Researcher: A tryptophan on one of the target's strands is the most distinctive residue of this site. The target is a bacterial Tudor domain-containing protein, or possibly one domain of it: MPNVGDRVLAQWPQEKNWWYPGVIVTEGGGMCEVQFDDGDRATLKTDQARPLAISIGDRVYCRWKGGGAYYPGKIANVVGAAIWVDYDDGDHEVTSIGLIRVNVNEQ

The starting binder is a nanobody, numbered sequentially along its chain rather than by an antibody scheme: QVQLQESGGGLVQPGGSLRLSCAASGSSFIFDVMGWYRQDPGKGRELVALITSDGDTLYAGSVKGRFTISRDNAKNTVYLEMSSLKPEDTAVYYCNAIRMISGYEIQQFWGQGTQVTVSS

Computed backbone of the complex, before any changes:
């Protein structure tokens, strides 16, 4: 059960297979409200949010240089809000955890 | 304004040693992460080593056991001691510093790079 203030990966309602980072701002009654790192907000069932737990080797999709498109990669390291991403095309960067999304069908 | 200044690069023979330094100026705070990256001509940039403000370290597999990262928080300086150098270590080495602003926002700063050349 997520608590208010928890960092989560949460389902964006219009994109059922994609989960985005955010924070729990309200919870109760089997529901929670998530403030997404990109500024959006949604009310979700509690099973549509999970702890924001990212480990080395995890498959992610991340916005290269903060741009508008997501590219596939793997987490090479994590320290707080900072992530190191090894992109599938051979590019690498250190960037913000707020710029990822994950595909629920791939984990 | 934060500036990172690398020093200590140069030409060295295989098996030799170098010590890189990177001093930060213009900062009133301790960086959460400092580190070293390198880039060969025509290749992507790769992580060499990083160190947190608490002293936790991570090394790329290709340098583990040969390179040592350390930092002096009082001087806002990070160091890379390189030993048993190989021609494959030839690259421009860049200093990186990270400040965490929030749970999802970071600031990064990069140095201008220093050349390390390992050749006979």
């Amino acid at each position: 059960m997520p608590n208010v203030g928890d960092r989560v990966l949460a389902q964006w309602p219009q994109e059922k297979n994609w989960w985005y980072p955010g924070v729990i701002v309200t919870e109760g009654g089997g529901m929670c409200e998530v403030q997404f790192d990109d500024g959006d907000r949604a009310t979700l069932k509690t099973d549509q949010a999970r702890p924001l737990a990212i480990s080395i080797g995890d498959r992610v999709y991340c916005r290269w240089k903060g741009g508008g498109a997501y590219y596939p990669g793997k987490i090479a390291n994590v320290v707080g809000a900072a992530i190191w991403v090894d992109y599938d095309d051979g590019d690498h960067e250190v960037t913000s955890i707020g710029l990822i999304r994950v595909n629920v069908n791939e984990q | 304004q934060v500036q990172l200044q690398e020093s200590g690069g140069g030409l060295v023979q295989p098996g030799g040693s170098l010590r890189l330094s990177c001093a930060a100026s213009g900062s009133s705070f301790i960086f959460d992460v400092m580190g070293w990256y390198r880039q060969d001509p025509g290749k992507g940039r790769e992580l060499v080593a990083l160190i947190t403000s608490d002293g936790d370290t991570l090394y790329a597999g290709s340098v583990k056991g040969r390179f040592t990262i350390s930092r002096d928080n009082a001087k806002n300086t990070v160091y890379l001691e390189m030993s048993s150098l190989k021609p494959e270590d030839t690259a421009v080495y860049y200093c990186n510093a990270i400040r965490m602003i929030s749970g999802y926002e970071i600031q990064q700063f990069w140095g201008q790079g220093t050349q390390v050349t390992v050749s006979s």

Modeller: That tryptophan is the target's Trp84, which meets binder Val33, Tyr37, Leu50 and Ile98. All structures and binding outcomes here are computed predictions, not measurements.

Researcher: Binder Val33, in CDR1, rests on target Val79 and Trp84, and Met100, in CDR3, on Val79 and Gly80. Evaluate Val33 to Ile with Met100 to Glu: better, worse or equivalent?

Modeller: A far worse binder, by prediction, with no reliable pose. Glutamate may be costly against a nonpolar patch, but this pair cannot separate the mutations.

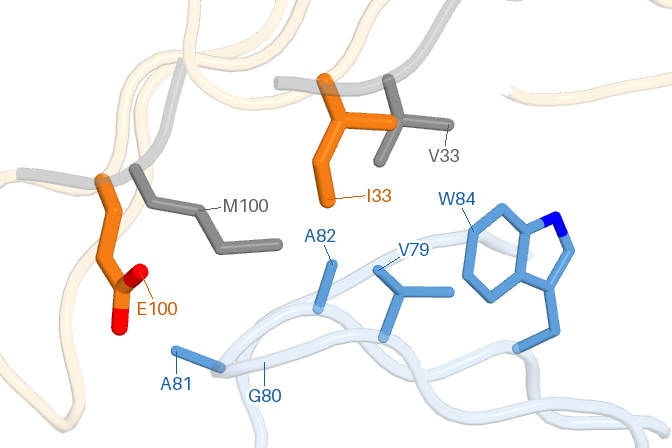
Val33 to Ile and Met100 to Glu near target Val79, Gly80 and Trp84, with old side chains gray, new ones orange and target residues blue. Dashes in these pictures mark polar contacts in a single prediction; the text counts only contacts that most of the models share.

Researcher: Gly103 in CDR3 only grazes target Arg7, Ala81 and Ile97. Is Gly103 to Ala predicted to strengthen or weaken binding?

Modeller: Predicted to weaken it greatly, leaving placement uncertain. Alanine might alter the loop's shape, but such faint contacts don't explain the loss.

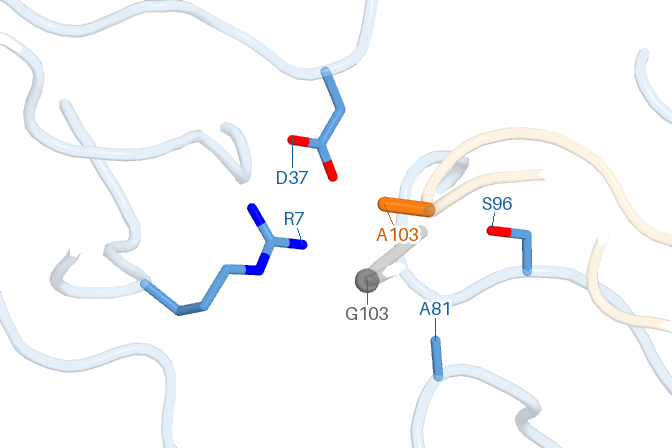
Gly103 to Ala, with target Arg7, Asp37, Ala81 and Ser96.

Researcher: Leu50 in CDR2 lies against target Trp84. Does Leu50 to Val reduce affinity?

Modeller: Yes, predicted affinity falls sharply, and no dependable pose emerges. Valine is also hydrophobic, but probably too short to cover the indole ring.

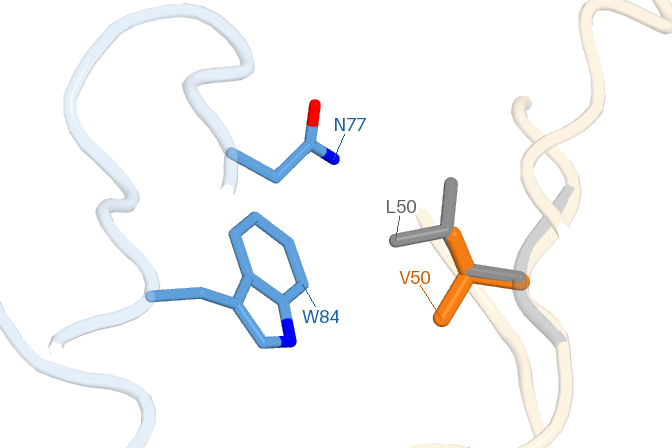
Leu50 to Val, overlaid on the earlier pose beside target Asn77 and Trp84.

Researcher: Back to binder Val33, against target Val79 and Trp84. How does Val33 to Phe rate?

Modeller: As a much worse binder in the prediction, without a convincing arrangement. A rigid phenyl ring probably needs more room than those neighbours leave.

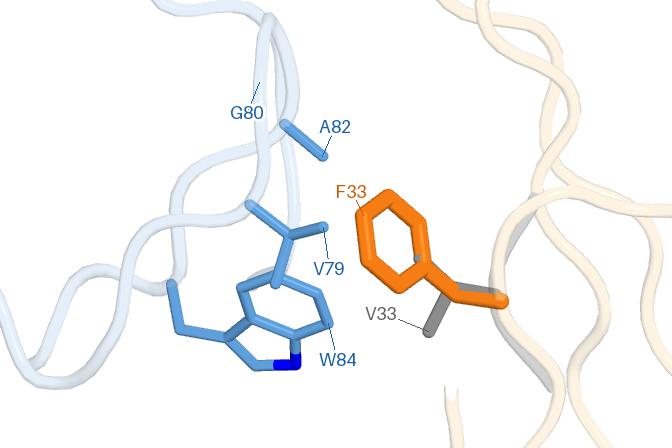
Val33 to Phe, overlaid near target Val79, Ala82 and Trp84.

Researcher: Tyr104 in CDR3 touches target Asp37 and forms a backbone hydrogen bond with Ser96. Should Tyr104 to Asp strengthen or weaken binding?

Modeller: It is predicted to weaken it severely, with no settled pose. It removes the ring's broad surface and brings a negative charge near Asp37, both plausible costs.

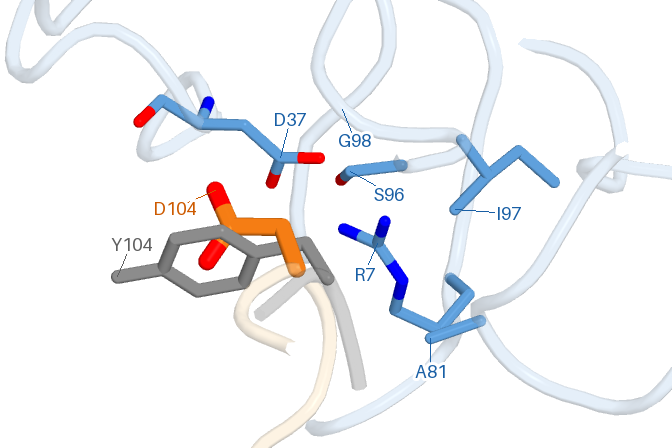
Tyr104 to Asp, overlaid near target Arg7, Asp37 and Ser96.

Researcher: Leu58 in CDR2 contacts target Asn77, while Gln108 in CDR3 touches Val94 and hydrogen-bonds to its backbone. Does Leu58 to Trp with Gln108 to Tyr reduce affinity?

Modeller: Yes, modelled affinity drops and the pose shifts. Trp58 reaches Asn77 and Trp84, Tyr108 hydrogen-bonds to Thr95, and binder Leu50 and Met100 pick up Val94 and Ser96. However, binder Val33 leaves Val79 and Trp84, and binder Tyr37 loses its hydrogen bond to Trp84. The added bulk seems to displace more valuable contacts.

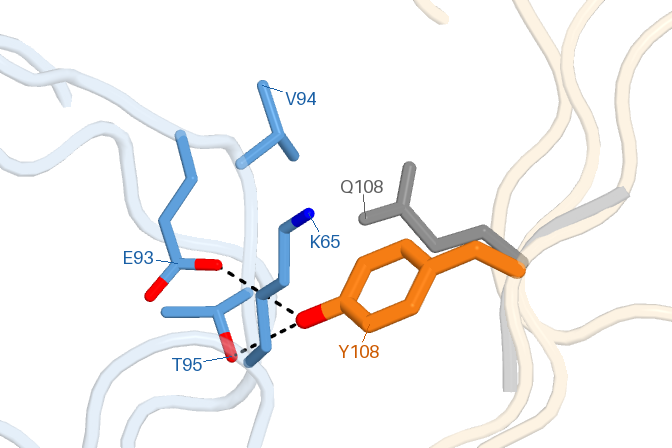
Gln108 to Tyr, with the old binder laid onto the new pose near target Val94 and Thr95.

Researcher: Binder Leu50 covers target Trp84, and Ile98 in CDR3 meets Ala82 and Trp84. Evaluate Leu50 to Lys with Ile98 to Asp.

Modeller: A far worse binder is predicted, with no trustworthy placement. Burying charges beside the indole probably costs hydration, though neither mutation can be singled out.

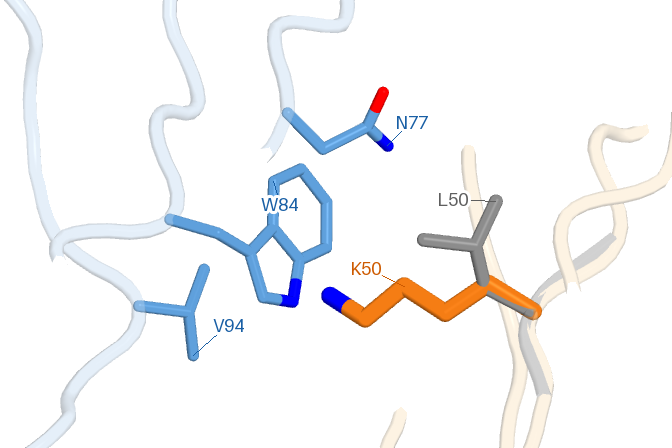
Leu50 to Lys, overlaid near target Asn77, Trp84 and Val94.

Researcher: Binder Tyr104 lies by target Asp37 and Ser96, and Gln108 bonds to Val94's backbone. Is Tyr104 to Gln with Gln108 to Leu expected to strengthen or weaken binding?

Modeller: Expected to weaken it greatly, leaving the complex ill-defined. The aromatic ring goes, and leucine's side chain cannot hydrogen-bond. Either could matter.

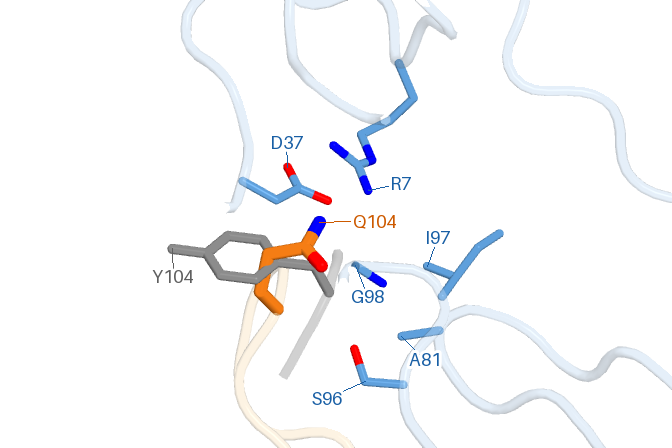
Tyr104 to Gln, overlaid near target Asp37, Ser96 and Gly98.

Researcher: Binder Leu58 sits against target Asn77. Does Leu58 to Asp reduce affinity?

Modeller: Yes, computed affinity falls steeply, and no clear pose remains. A negative charge may be unwelcome here, although the Asn77 contact doesn't show why.

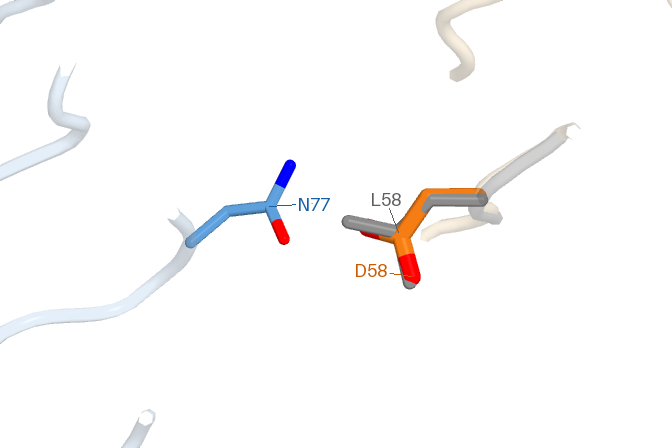
Leu58 to Asp, overlaid beside target Asn77.

Researcher: Binder Ile98 touches target Ala82 and Trp84, while Gly103 skims Arg7, Ala81 and Ile97. Ile98 to Tyr with Gly103 to Pro: better, worse or equivalent?

Modeller: Predicted to be much worse, and not reliably placed. Tyrosine could crowd Trp84, or proline could constrain CDR3 into an unsuitable shape.

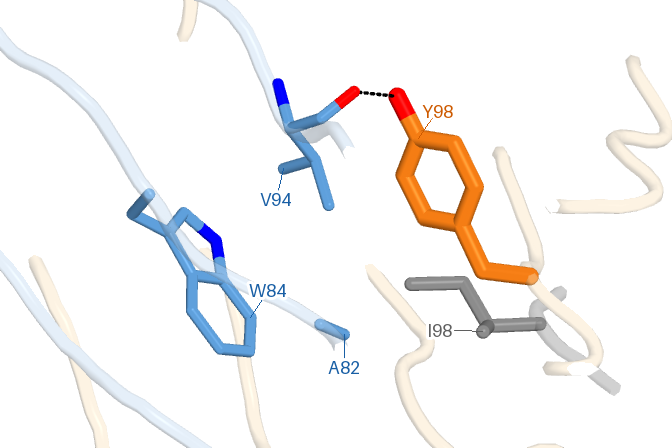
Ile98 to Tyr, with target Ala82, Trp84 and Val94.

Researcher: Binder Leu58 meets target Asn77, and Tyr104 meets Asp37 and Ser96. Would Leu58 to Ile with Tyr104 to Glu strengthen or weaken binding?

Modeller: The prediction is far weaker binding, with no credible pose. Glutamate near Asp37 may repeat aspartate's trouble, but isoleucine's share is unknown.

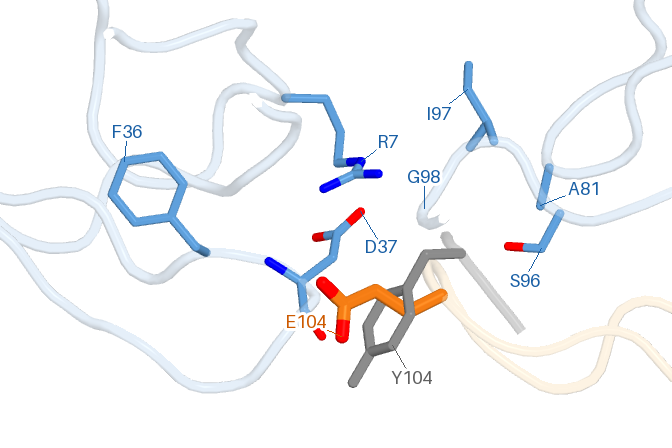
Tyr104 to Glu, overlaid near target Arg7, Phe36 and Asp37.

Researcher: Binder Gly103 brushes target Arg7, Ala81 and Ile97, next to Tyr104 on Asp37 and Ser96. Does Gly103 to Met with Tyr104 to Lys reduce affinity?

Modeller: Yes, predicted affinity decreases. The binder adopts a different pose, with Met103 on target His92 and Lys104 lacking any stable contact. The altered loop apparently no longer suits its old site. The starting design remains the current lead.

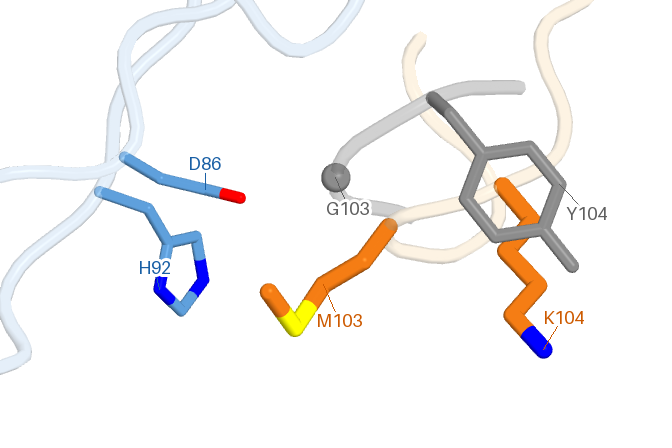
Gly103 to Met and Tyr104 to Lys, with the old binder laid onto the new pose near target Asp86 and His92.

Researcher: Glu105 in CDR3 makes only glancing contact with target Ala81 and Ser96. Evaluate Glu105 to Gly.

Modeller: A far worse binder in the model, with its position unresolved. The contacts offer little explanation; glycine might loosen the loop between binder Tyr104 and Ile106.

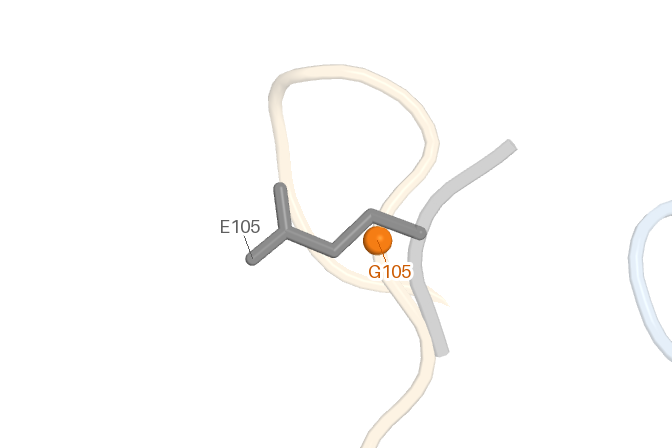
Glu105 to Gly, overlaid on the earlier pose, with no target residue close enough to draw.

Researcher: Binder Val33 contacts target Val79 and Trp84. Is Val33 to Ile alone predicted to strengthen or weaken binding?

Modeller: Predicted to strengthen it, making this variant the current lead. Ile33 keeps Val79, but it and binder Ile98 come off Trp84, and Ile98 also leaves Ala82. Meanwhile, framework Leu47 gains Trp84, Gly44 forms a backbone hydrogen bond with target Asp91, and Met100 reaches Ala81. One extra carbon seems to reseat the interface favorably. This also points to Met100 to Glu as the liability in their earlier pairing.

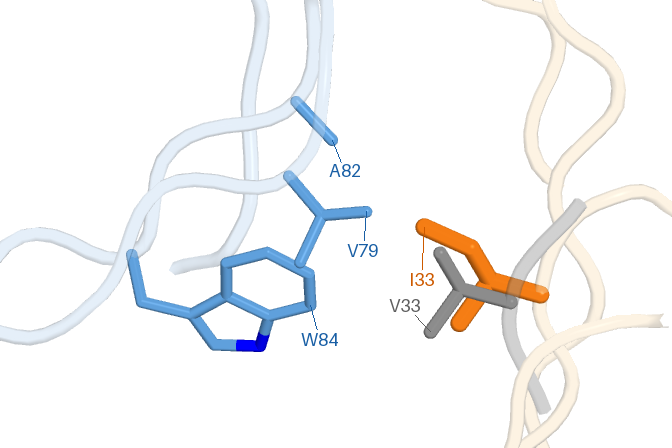
Val33 to Ile, with target Val79, Ala82 and Trp84.

Researcher: In that lead, Leu58 touches target Asn77, and Gly103 grazes Arg7, Ala81 and Ile97. Does Leu58 to Asn with Gly103 to Asp reduce affinity?

Modeller: No, predicted affinity increases, and both join Ile33 in the current lead. Asn58 only skims Asn77, and Asp103 keeps glycine's faint contacts. Elsewhere, Ile33 gains Trp84, binder Ile106 makes a backbone hydrogen bond with Ser96, and Tyr104 trades its Ser96 bond for backbone pairing with target Gly98. The benefit may be a better-seated CDR3. Aspartate could also complement Arg7's charge, but no salt bridge appears, and neither mutation earns separate credit.

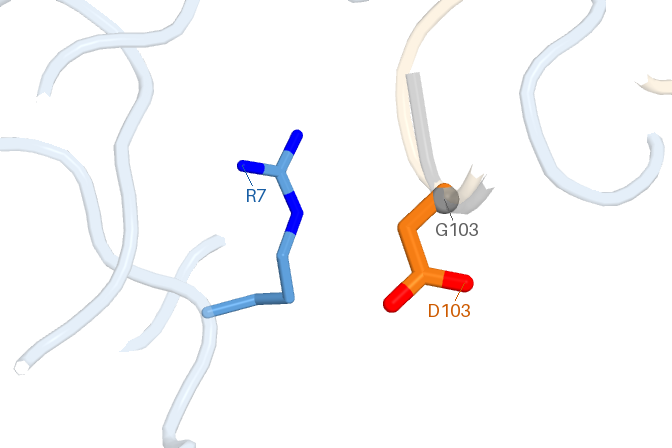
Gly103 to Asp, beside target Arg7.

Researcher: Binder Tyr104 now rests on target Asp37 and pairs its backbone with Gly98. How does Tyr104 to Lys rate?

Modeller: As a worse binder, by prediction, so the current lead stands. Lys104 keeps both contacts and hydrogen-bonds to Asp37's backbone, while binder Asp103 gains a salt bridge and a backbone hydrogen bond with Arg7. The contacts don't explain the decline. Perhaps exposed polar bonds, competing with water, cannot replace the ring's packing.

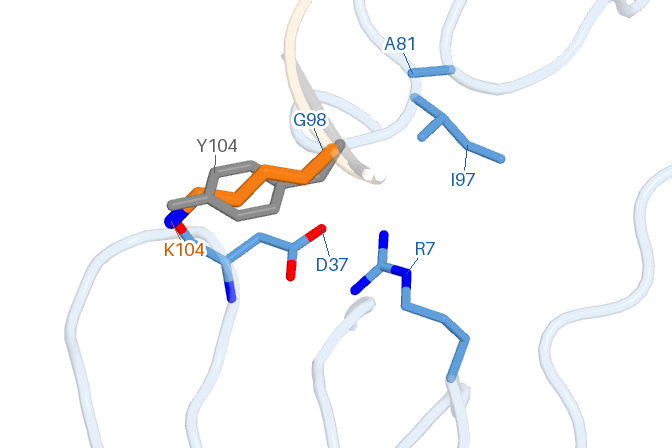
Tyr104 to Lys, with target Arg7, Asp37 and Gly98.

Researcher: Ile106 in CDR3 nestles against target Ala81, Ala82, Thr95 and Ser96, with a backbone hydrogen bond to Ser96. Will Ile106 to Thr strengthen or weaken binding?

Modeller: It is predicted to weaken it drastically, leaving no reliable pose. Threonine keeps the branching but is smaller and polar, probably underfilling the space beside the alanines.

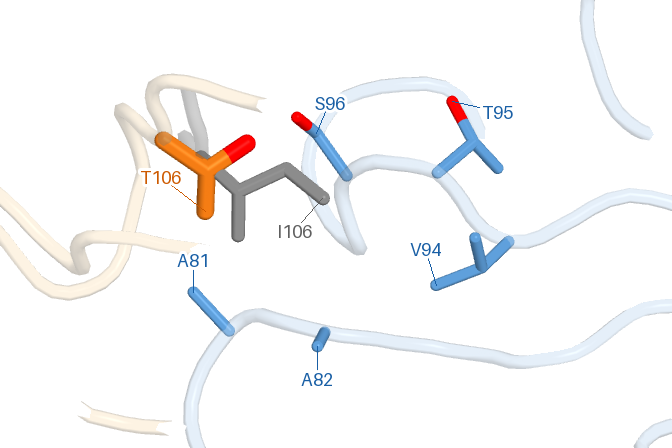
Ile106 to Thr, overlaid near target Ala81, Ala82, Thr95 and Ser96.

Researcher: Which design is best overall?

Modeller: The one carrying Val33 to Ile, Leu58 to Asn and Gly103 to Asp. It is predicted to bind far better than the start, with a confidently modelled interface: QVQLQESGGGLVQPGGSLRLSCAASGSSFIFDIMGWYRQDPGKGRELVALITSDGDTNYAGSVKGRFTISRDNAKNTVYLEMSSLKPEDTAVYYCNAIRMISDYEIQQFWGQGTQVTVSS

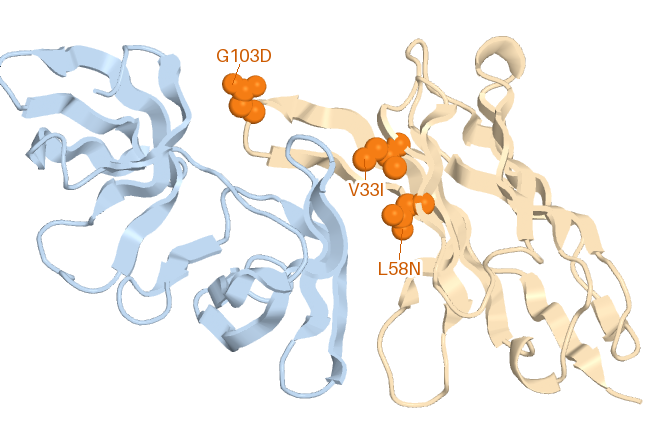
The whole final complex, with the target pale blue, the binder pale orange and side chains differing from the start as orange spheres.

Researcher: What does this target want from a binder?

Modeller: The predictions favor close-fitting aliphatic side chains around target Trp84 and Val79: Ile33, Leu47, Leu50 and Met100. The framework contributes too, with binder Tyr37 hydrogen-bonding to Trp84, Tyr37 and Trp110 against Val94, and Glu46 on His92.

In CDR3, they favor aromatic Tyr104 against target Asp37, hydrophobic Ile106 beside Ala81 and Ala82, and hydrogen bonds from binder positions 104, 106 and 108 to Gly98, Ser96 and Val94, respectively. Polar Asn58 and Asp103 suit the rim, though that evidence covers only the pair.

They disfavor a phenyl ring at binder position 33, shortening at 50, threonine at 106, charge on the hydrophobic patch and every tested replacement of Tyr104. Even lightly touching positions need care: alanine at 103 and glycine at 105 each bring a large predicted loss.